The target is the HutD protein from Alphaproteobacteria.

Target sequence: MITRLDPATYRRTPWKNGGGITTDIAEHDDLWRFGRTPIVAGGPFSDYAGFDRLQVLVAGRGLVLETPEGEIDVRTPFQPVRFAGETRIVSRLEAGPVEVVNLIGRRTAVTLDLVVLFGGQQQWLDAGTHIVYCPLEAATVETGKDCHQLATDHGLRIAAGHSTMLTCRDGRVIVASIV

Starting binder sequence: MRRYNLSSRERRALQELMTEVMLAIIALEREKKRDPGGFTDSDREVYEFLDALLDILEDILGFGI

Predicted starting complex, target first:
Amino acid sequence: MITRLDPATYRRTPWKNGGGITTDIAEHDDLWRFGRTPIVAGGPFSDYAGFDRLQVLVAGRGLVLETPEGEIDVRTPFQPVRFAGETRIVSRLEAGPVEVVNLIGRRTAVTLDLVVLFGGQQQWLDAGTHIVYCPLEAATVETGKDCHQLATDHGLRIAAGHSTMLTCRDGRVIVASIV
Amino acid sequence: MRRYNLSSRERRALQELMTEVMLAIIALEREKKRDPGGFTDSDREVYEFLDALLDILEDILGFGI
Repeated sequence: MITRLDPATYRRTPWKNGGGITTDIAEHDDLWRFGRTPIVAGGPFSDYAGFDRLQVLVAGRGLVLETPEGEIDVRTPFQPVRFAGETRIVSRLEAGPVEVVNLIGRRTAVTLDLVVLFGGQQQWLDAGTHIVYCPLEAATVETGKDCHQLATDHGLRIAAGHSTMLTCRDGRVIVASIV
Repeated sequence: MRRYNLSSRERRALQELMTEVMLAIIALEREKKRDPGGFTDSDREVYEFLDALLDILEDILGFGI
């Protein structure tokens, strides 16, 4: 089953600390969230103990995550990074504000993957939930016999009953997989 | 849980403190990893204090990203 994701329907939540607003593009109860967030100043990340996180830079000049295990480099756009939700992190901006996409999920309930497909690339989607999100320029994707044109900030929520091929025909899409 | 009516200036000051507390914790954890035998009881006491302070600051400020 395929549902279109439209920016008019996204839930926007101001942070309690007043530092920004998270746009929740898709979510399921307290199990997982997929969202886009501007970061205008470096600072600490929240503790999401028991969750896994993936993050990808989609706008701006990048950031670095200071952690006890070393730095996590988020300066390359559209290259996801992965870290445990309980990781102590202070972010540092490279040069000015950025925007990131996050996939966050409860480790005991779901397994997460986050990839970026550019025009001409394909990805097998296993049975499960998949979010196909258009972060920048318009994109065209195909799944099964269906062709979808996605404007910026639009997407698809796919409930796959079996493995299927996703093809990015042009543009780029972020593909979140929750199994 | 207490509700706080923080001014913009007060909120920024507490956010800056939380950042410094978190950086100090990170530095201690890195040093312990680099030299486990050099992590003293005094270092552990400082760590426990900072961790408790971090919990209080998170409660006052709430979550960020």

Nothing here is measured in an experiment; all structures and effects on binding are computed predictions.

## Variant 1: M18H

If we introduce M18H into the starting binder, should we expect it to improve?

Yes, improvement is expected. Histidine in the binder's first helix rests against target Pro44, as methionine did. Next door, binder Thr19 now meets Pro44 too, while the backbones of binder Phe63 and Ile65 gain hydrogen bonds to target Asn17 and Arg53, respectively. The benefit may therefore come from how the whole binder settles. This variant becomes the parent, the best design so far, on which further mutations are made.

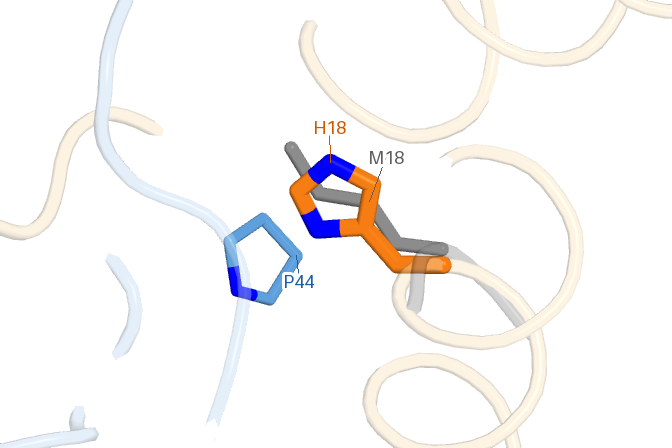
M18H beside target Pro44, with the old side chain in gray, the new one in orange and the target in blue. Throughout, dashed lines are the polar contacts of just the one model drawn; a bond that most other predictions lack is treated as absent in the text.

## Variant 2: K33Y

Would the binder be predicted to bind better or worse after K33Y?

Much worse, apparently. Lys33, on the binder's first helix, lies against target Glu69 and forms a salt bridge with it. With tyrosine, the binder cannot be placed reliably on the target. Trading a flexible, positive side chain for a bulky, neutral ring plausibly removes an important attraction.

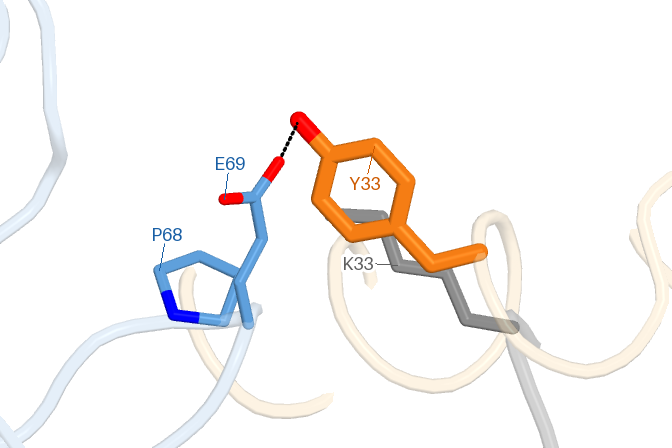
K33Y with target Pro68 and Glu69.

## Variant 3: F63L

Is the F63L variant expected to bind the target less or more avidly than the parent?

About equally avidly, by prediction, so Phe63 stays. In the binder's C-terminal loop, its ring contacts target Ser46, Asp47 and Tyr48, while its backbone hydrogen-bonds to those of target Lys16 and Asn17. Leucine gives up only the Asp47 contact, and the backbone of binder Gly64 gains a bond to target Tyr48. An aromatic ring seems unnecessary here.

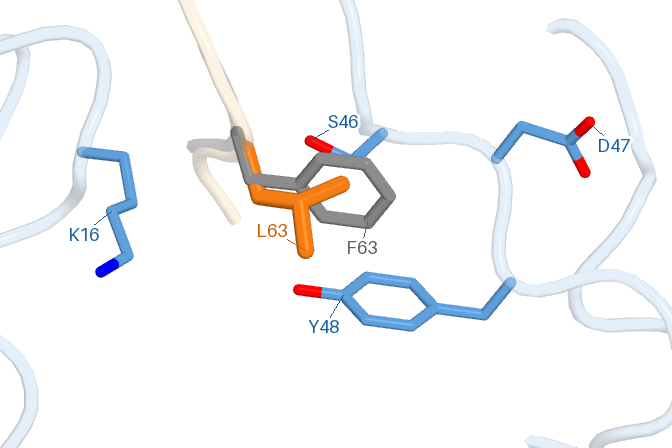
F63L among target Lys16, Ser46, Asp47 and Tyr48.

## Variant 4: I26A

True or false: compared with the parent, I26A changes predicted binding very little?

False; predicted binding deteriorates sharply. Ile26 projects from the binder's first helix into a patch formed by target Thr67, Pro68, Arg88 and Ile89. The alanine variant has no dependable bound arrangement. A lone methyl group is probably too small to fill this space, which suggests that isoleucine serves as a hydrophobic anchor.

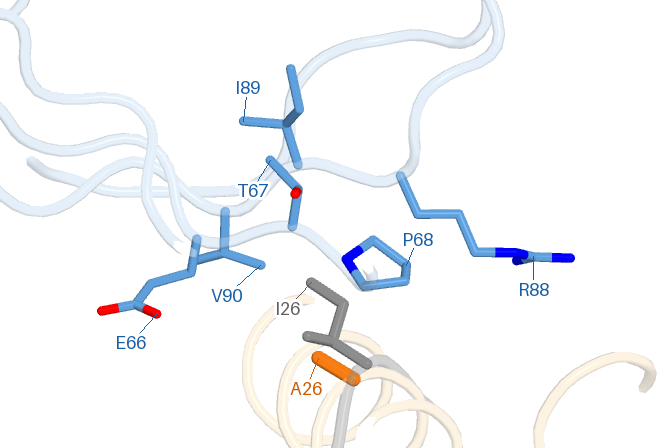
I26A laid onto the parent's pose, with target Glu66, Thr67, Pro68, Arg88, Ile89 and Val90.

## Variant 5: G64Y

If we introduce G64Y, should we expect the binder to improve?

No, expect a decline. Gly64, in the binder's C-terminal loop, makes a backbone hydrogen bond to target Ser46. Tyrosine loses it and leans on target Thr22 instead. Binder Arg11, Thr19 and Ile26 also lose contacts with target Asn17, Pro44 and Thr67, respectively. Glycine can adopt backbone angles that other residues resist, and the loop may need that freedom.

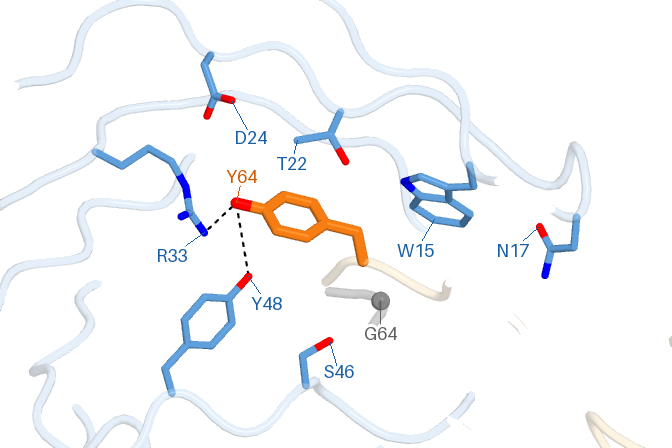
G64Y with nearby target residues, including Asn17, Thr22, Ser46 and Tyr48.

## Variant 6: L23I and D51R

Would predicted binding be better or worse after L23I and D51R together?

Neither; it should be similar, and the parent stays. On the binder's first helix, isoleucine preserves leucine's nonpolar contact with target Val90. On the second, Asp51 had a salt bridge to target Arg88, whereas arginine lies against that residue and brings like charges together. This packing, along with new packing of binder Glu29 against target Arg88, may offset the repulsion, though the effects of the two mutations cannot be separated.

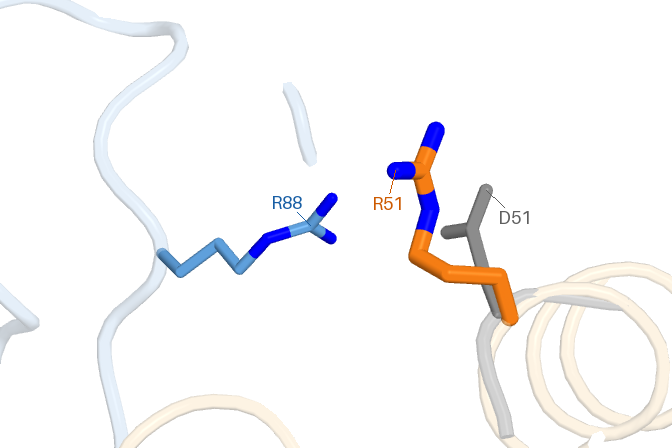
D51R beside target Arg88.

## Variant 7: Q15E

Should the Q15E variant bind less or more avidly than the parent in the prediction?

Less avidly, as modelled. Gln15, on the binder's first helix, hydrogen-bonds to the backbone of target Asn17, a residue that glutamate only grazes. An amide can donate a hydrogen bond and a carboxylate cannot, which may explain the decline. Binder Leu61 and Phe63 also lose backbone bonds to target Asn17 and Lys16, respectively, and binder Thr19 leaves target Pro44. New contacts from Phe63 to target Pro44 and Phe45 apparently do not compensate.

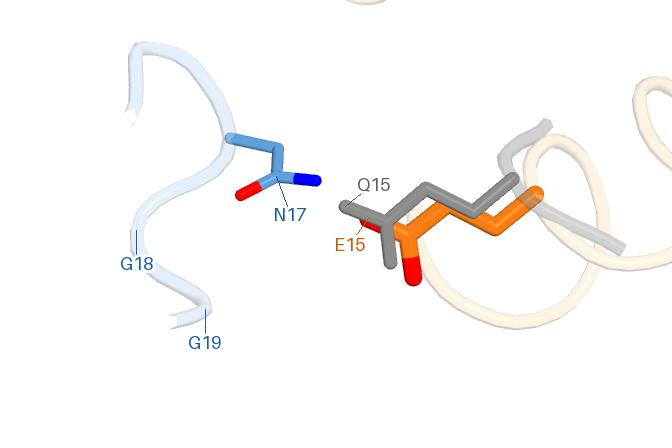
Q15E with target Asn17, Gly18 and Gly19.

## Variant 8: H18F and F63Y

True or false: combining H18F with F63Y makes little difference to predicted binding?

False; predicted binding deteriorates greatly. Binder Phe18 still touches target Pro44, but binder Tyr63 abandons the backbone bonds to target Lys16 and Asn17, instead contacting Pro44 and bonding to target Ser46. Binder Arg11 and Gln15 lose their bonds to target Asn17, and binder Lys33 stops packing against target Glu69. Despite new hydrogen bonds elsewhere, release of the target's Asn17 loop is a likely cause. Neither mutation can be blamed alone.

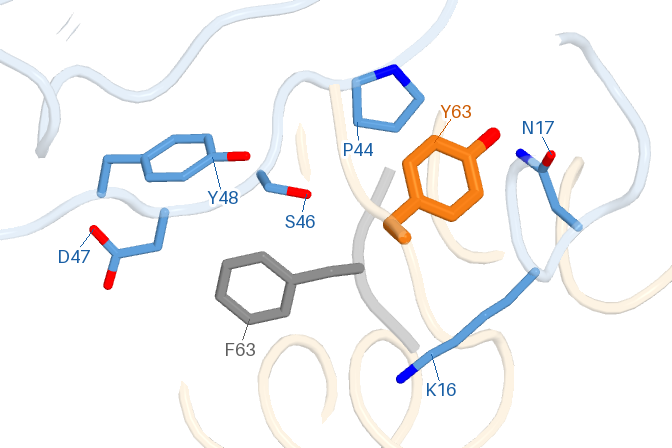
F63Y with target Lys16, Asn17, Pro44, Ser46, Asp47 and Tyr48.

## Variant 9: L54Y

Should we expect an improvement if we introduce L54Y?

No, expect a steep decline. Leu54, on the binder's second helix, hardly reaches target Arg88, yet tyrosine leaves the binder without a trustworthy placement. So faint a contact does not explain the result. The large ring might crowd the interface or disturb the packing between the binder's helices.

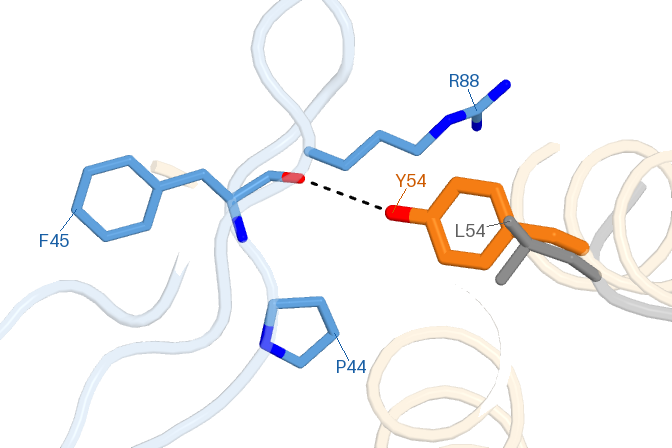
L54Y with target Pro44, Phe45 and Arg88.

## Variant 10: F63P

Would the binder be expected to bind better or worse after F63P?

Better, according to the prediction. Proline keeps the backbone bonds to target Lys16 and Asn17 and now nestles against Lys16, giving up phenylalanine's contacts with target Ser46, Asp47 and Tyr48. Leucine keeps the same bonds without any gain, so the advantage may lie in the new packing or in proline's rigidity, which could hold the loop ready to bind. F63P joins M18H in the parent.

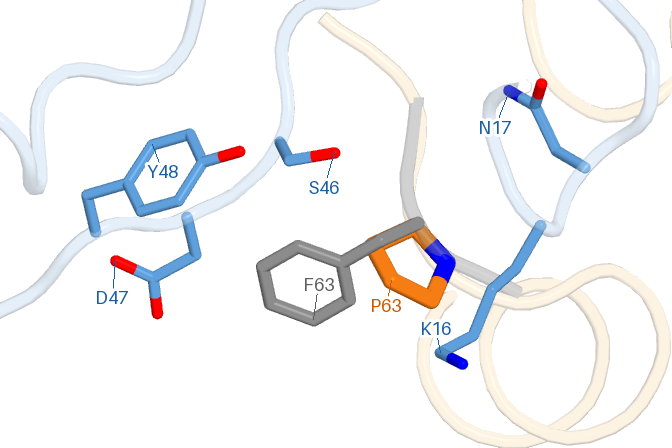
F63P with target Lys16, Asn17, Ser46, Asp47 and Tyr48.

## Variant 11: I25L and L54N

Is the variant with I25L and L54N predicted to bind less or more avidly than the parent?

More avidly, by computation, and both mutations are carried forward. Binder Leu25 lies against target Arg88 as isoleucine did, and binder Asn54, like the leucine before it, only brushes that arginine. Binder Gly64 gains a backbone bond to target Tyr48, but that also happens with F63L, to no benefit. The contacts leave the gain unexplained, and neither mutation can take sole credit.

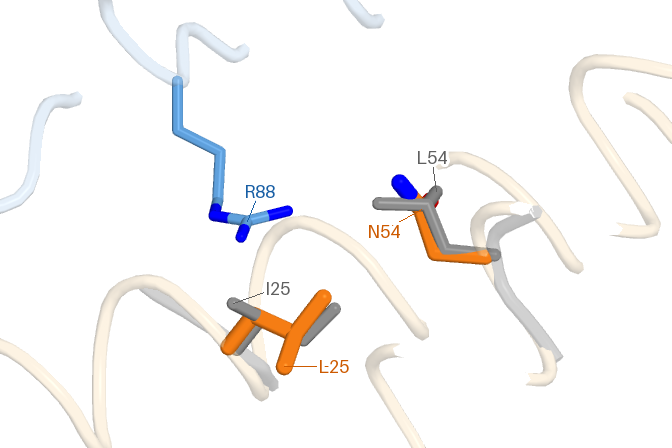
I25L and L54N around target Arg88.

## Variant 12: M1Q

True or false: relative to the parent, M1Q changes predicted binding very little?

True. Neither methionine nor glutamine at the binder's N-terminus makes lasting contact with the target, so the added polarity probably has nothing to act on. The parent keeps Met1.

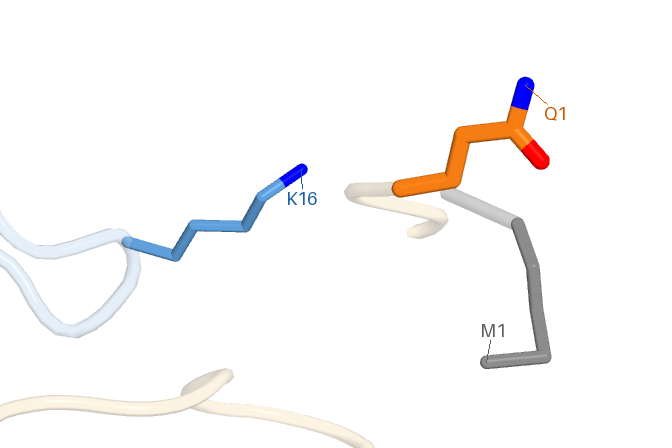
M1Q with target Lys16, the parent laid onto the variant's pose.

## Variant 13: M22V

If we make M22V, should we expect a better binder?

No, a decline is expected. From the binder's first helix, Met22 spans target Pro44, Arg88 and Val90, whereas valine no longer reaches Arg88. Binder Gln15, Thr19 and Arg30 lose contacts with target Asn17, Pro44 and Gly70, respectively, although binder Glu29 gains packing against Arg88. Methionine's length and flexibility seem to suit this broad patch better than a short, branched side chain.

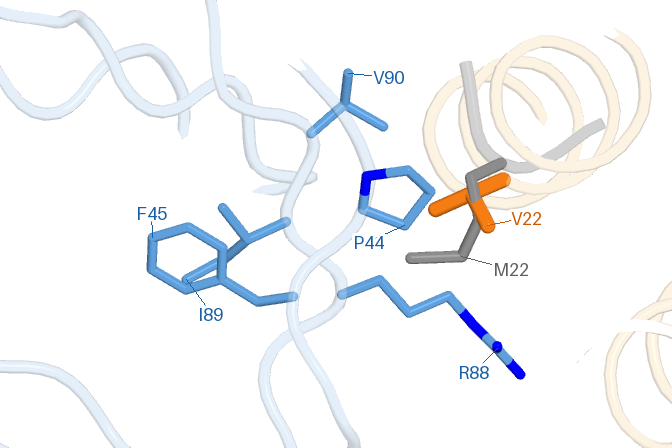
M22V with target Pro44, Phe45, Arg88, Ile89 and Val90.

## Variant 14: E20R and D59E

Would modelled binding be better or worse after E20R and D59E?

Neither; it is expected to be similar. Positions 20 and 59, on the binder's first and second helices, have no persistent target contact before or after, which probably explains why even a charge reversal is tolerated. Binder Arg11 picks up a contact with target Asn17 without evident benefit, and neither mutation is kept.

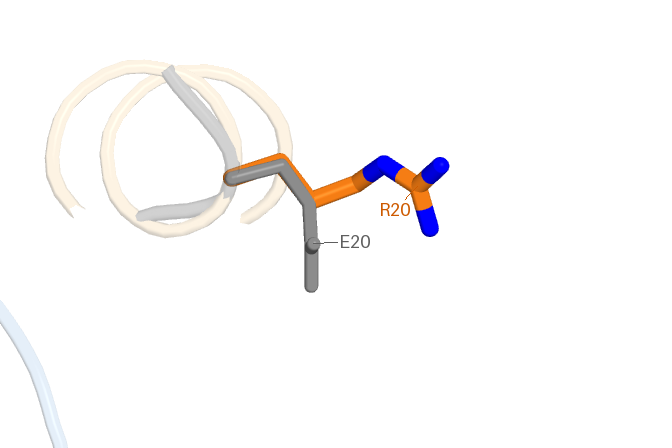
E20R, with no target residue near enough to be drawn.

## Variant 15: R2S and E48D

Can you tell whether the variant with R2S and E48D is predicted to bind less or more avidly than the parent?

About equally avidly, in the prediction. Position 2 lies in the binder's N-terminal loop and position 48 on its second helix, and neither engages the target consistently with the old or new side chain. The parent is unchanged.

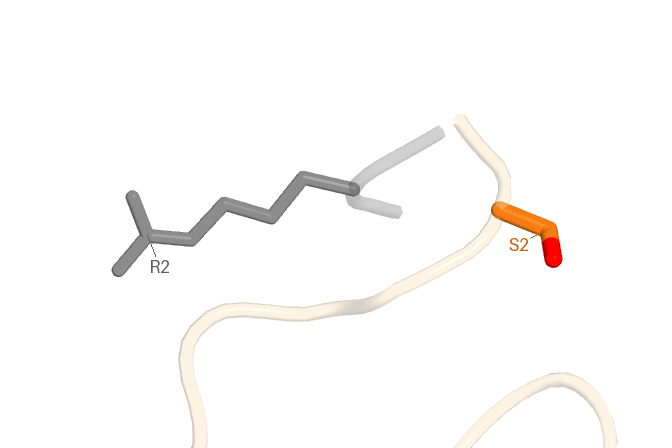
R2S, with the parent laid onto the variant's pose and no target residue close enough to show.

## Variant 16: R2S

True or false: R2S alone leaves predicted binding much as it is in the parent?

True, and it is not adopted. Serine, like arginine, finds no regular partner on the target, and a new contact between binder Arg11 and target Asn17 makes no clear difference. Comparison with the previous variant suggests that E48D also has little effect.

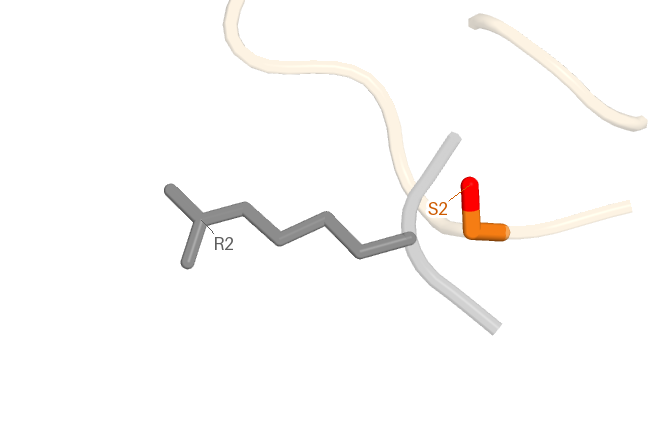
R2S, with no target residue within drawing range.

## The design and its target

The best design carries M18H, I25L, L54N and F63P. It is predicted to bind far better than the starting binder, with a confidently modelled interface.

Final binder sequence: MRRYNLSSRERRALQELHTEVMLALIALEREKKRDPGGFTDSDREVYEFLDALNDILEDILGPGI

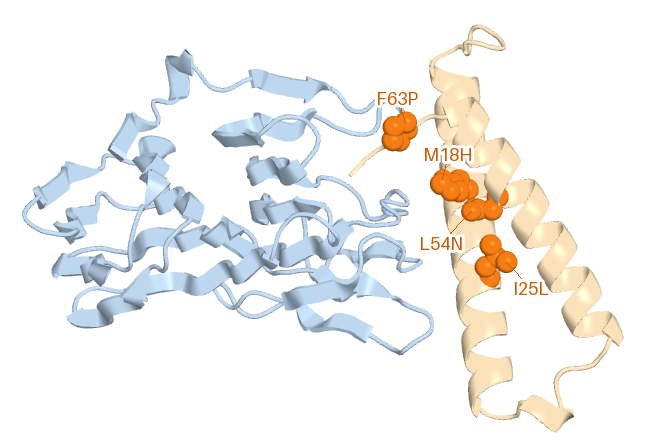
The final complex, with the target in pale blue, the binder in pale orange and the side chains that differ from the start as orange spheres.

The predictions favor a first helix that covers target Pro44, Pro68, Arg88 and Val90 with sizeable nonpolar side chains: a long methionine at binder position 22 and isoleucine at 26, supported by leucines at 23 and 25. At 18, histidine is preferred to methionine. Complementary charges border this patch, with binder Arg30 and Lys33 meeting target Glu66 and Glu69, and binder Glu29 and Asp51 meeting target Arg88, which binder Tyr47 also hydrogen-bonds. Lys33 appears important, while Asp51 is replaceable, at least alongside L23I.

They also favor hydrogen bonds to the backbone of target Lys16 and Asn17, supplied by the amide of binder Gln15 and the backbones of binder Leu61 and Pro63. The binder's tail does best with proline at 63 and glycine at 64, while its Ile65 lies against target Trp15, Thr37, Ile39 and Phe45.

In the binder, the predictions argue against shortening the side chains at 22 or 26, placing glutamate at 15, putting tyrosine at 33, 54 or 64, or combining Phe18 with Tyr63. Position 54 accepts the smaller asparagine together with Leu25. The mutations tried away from the interface, at 1, 2, 20, 48 and 59, offer little predicted gain or loss.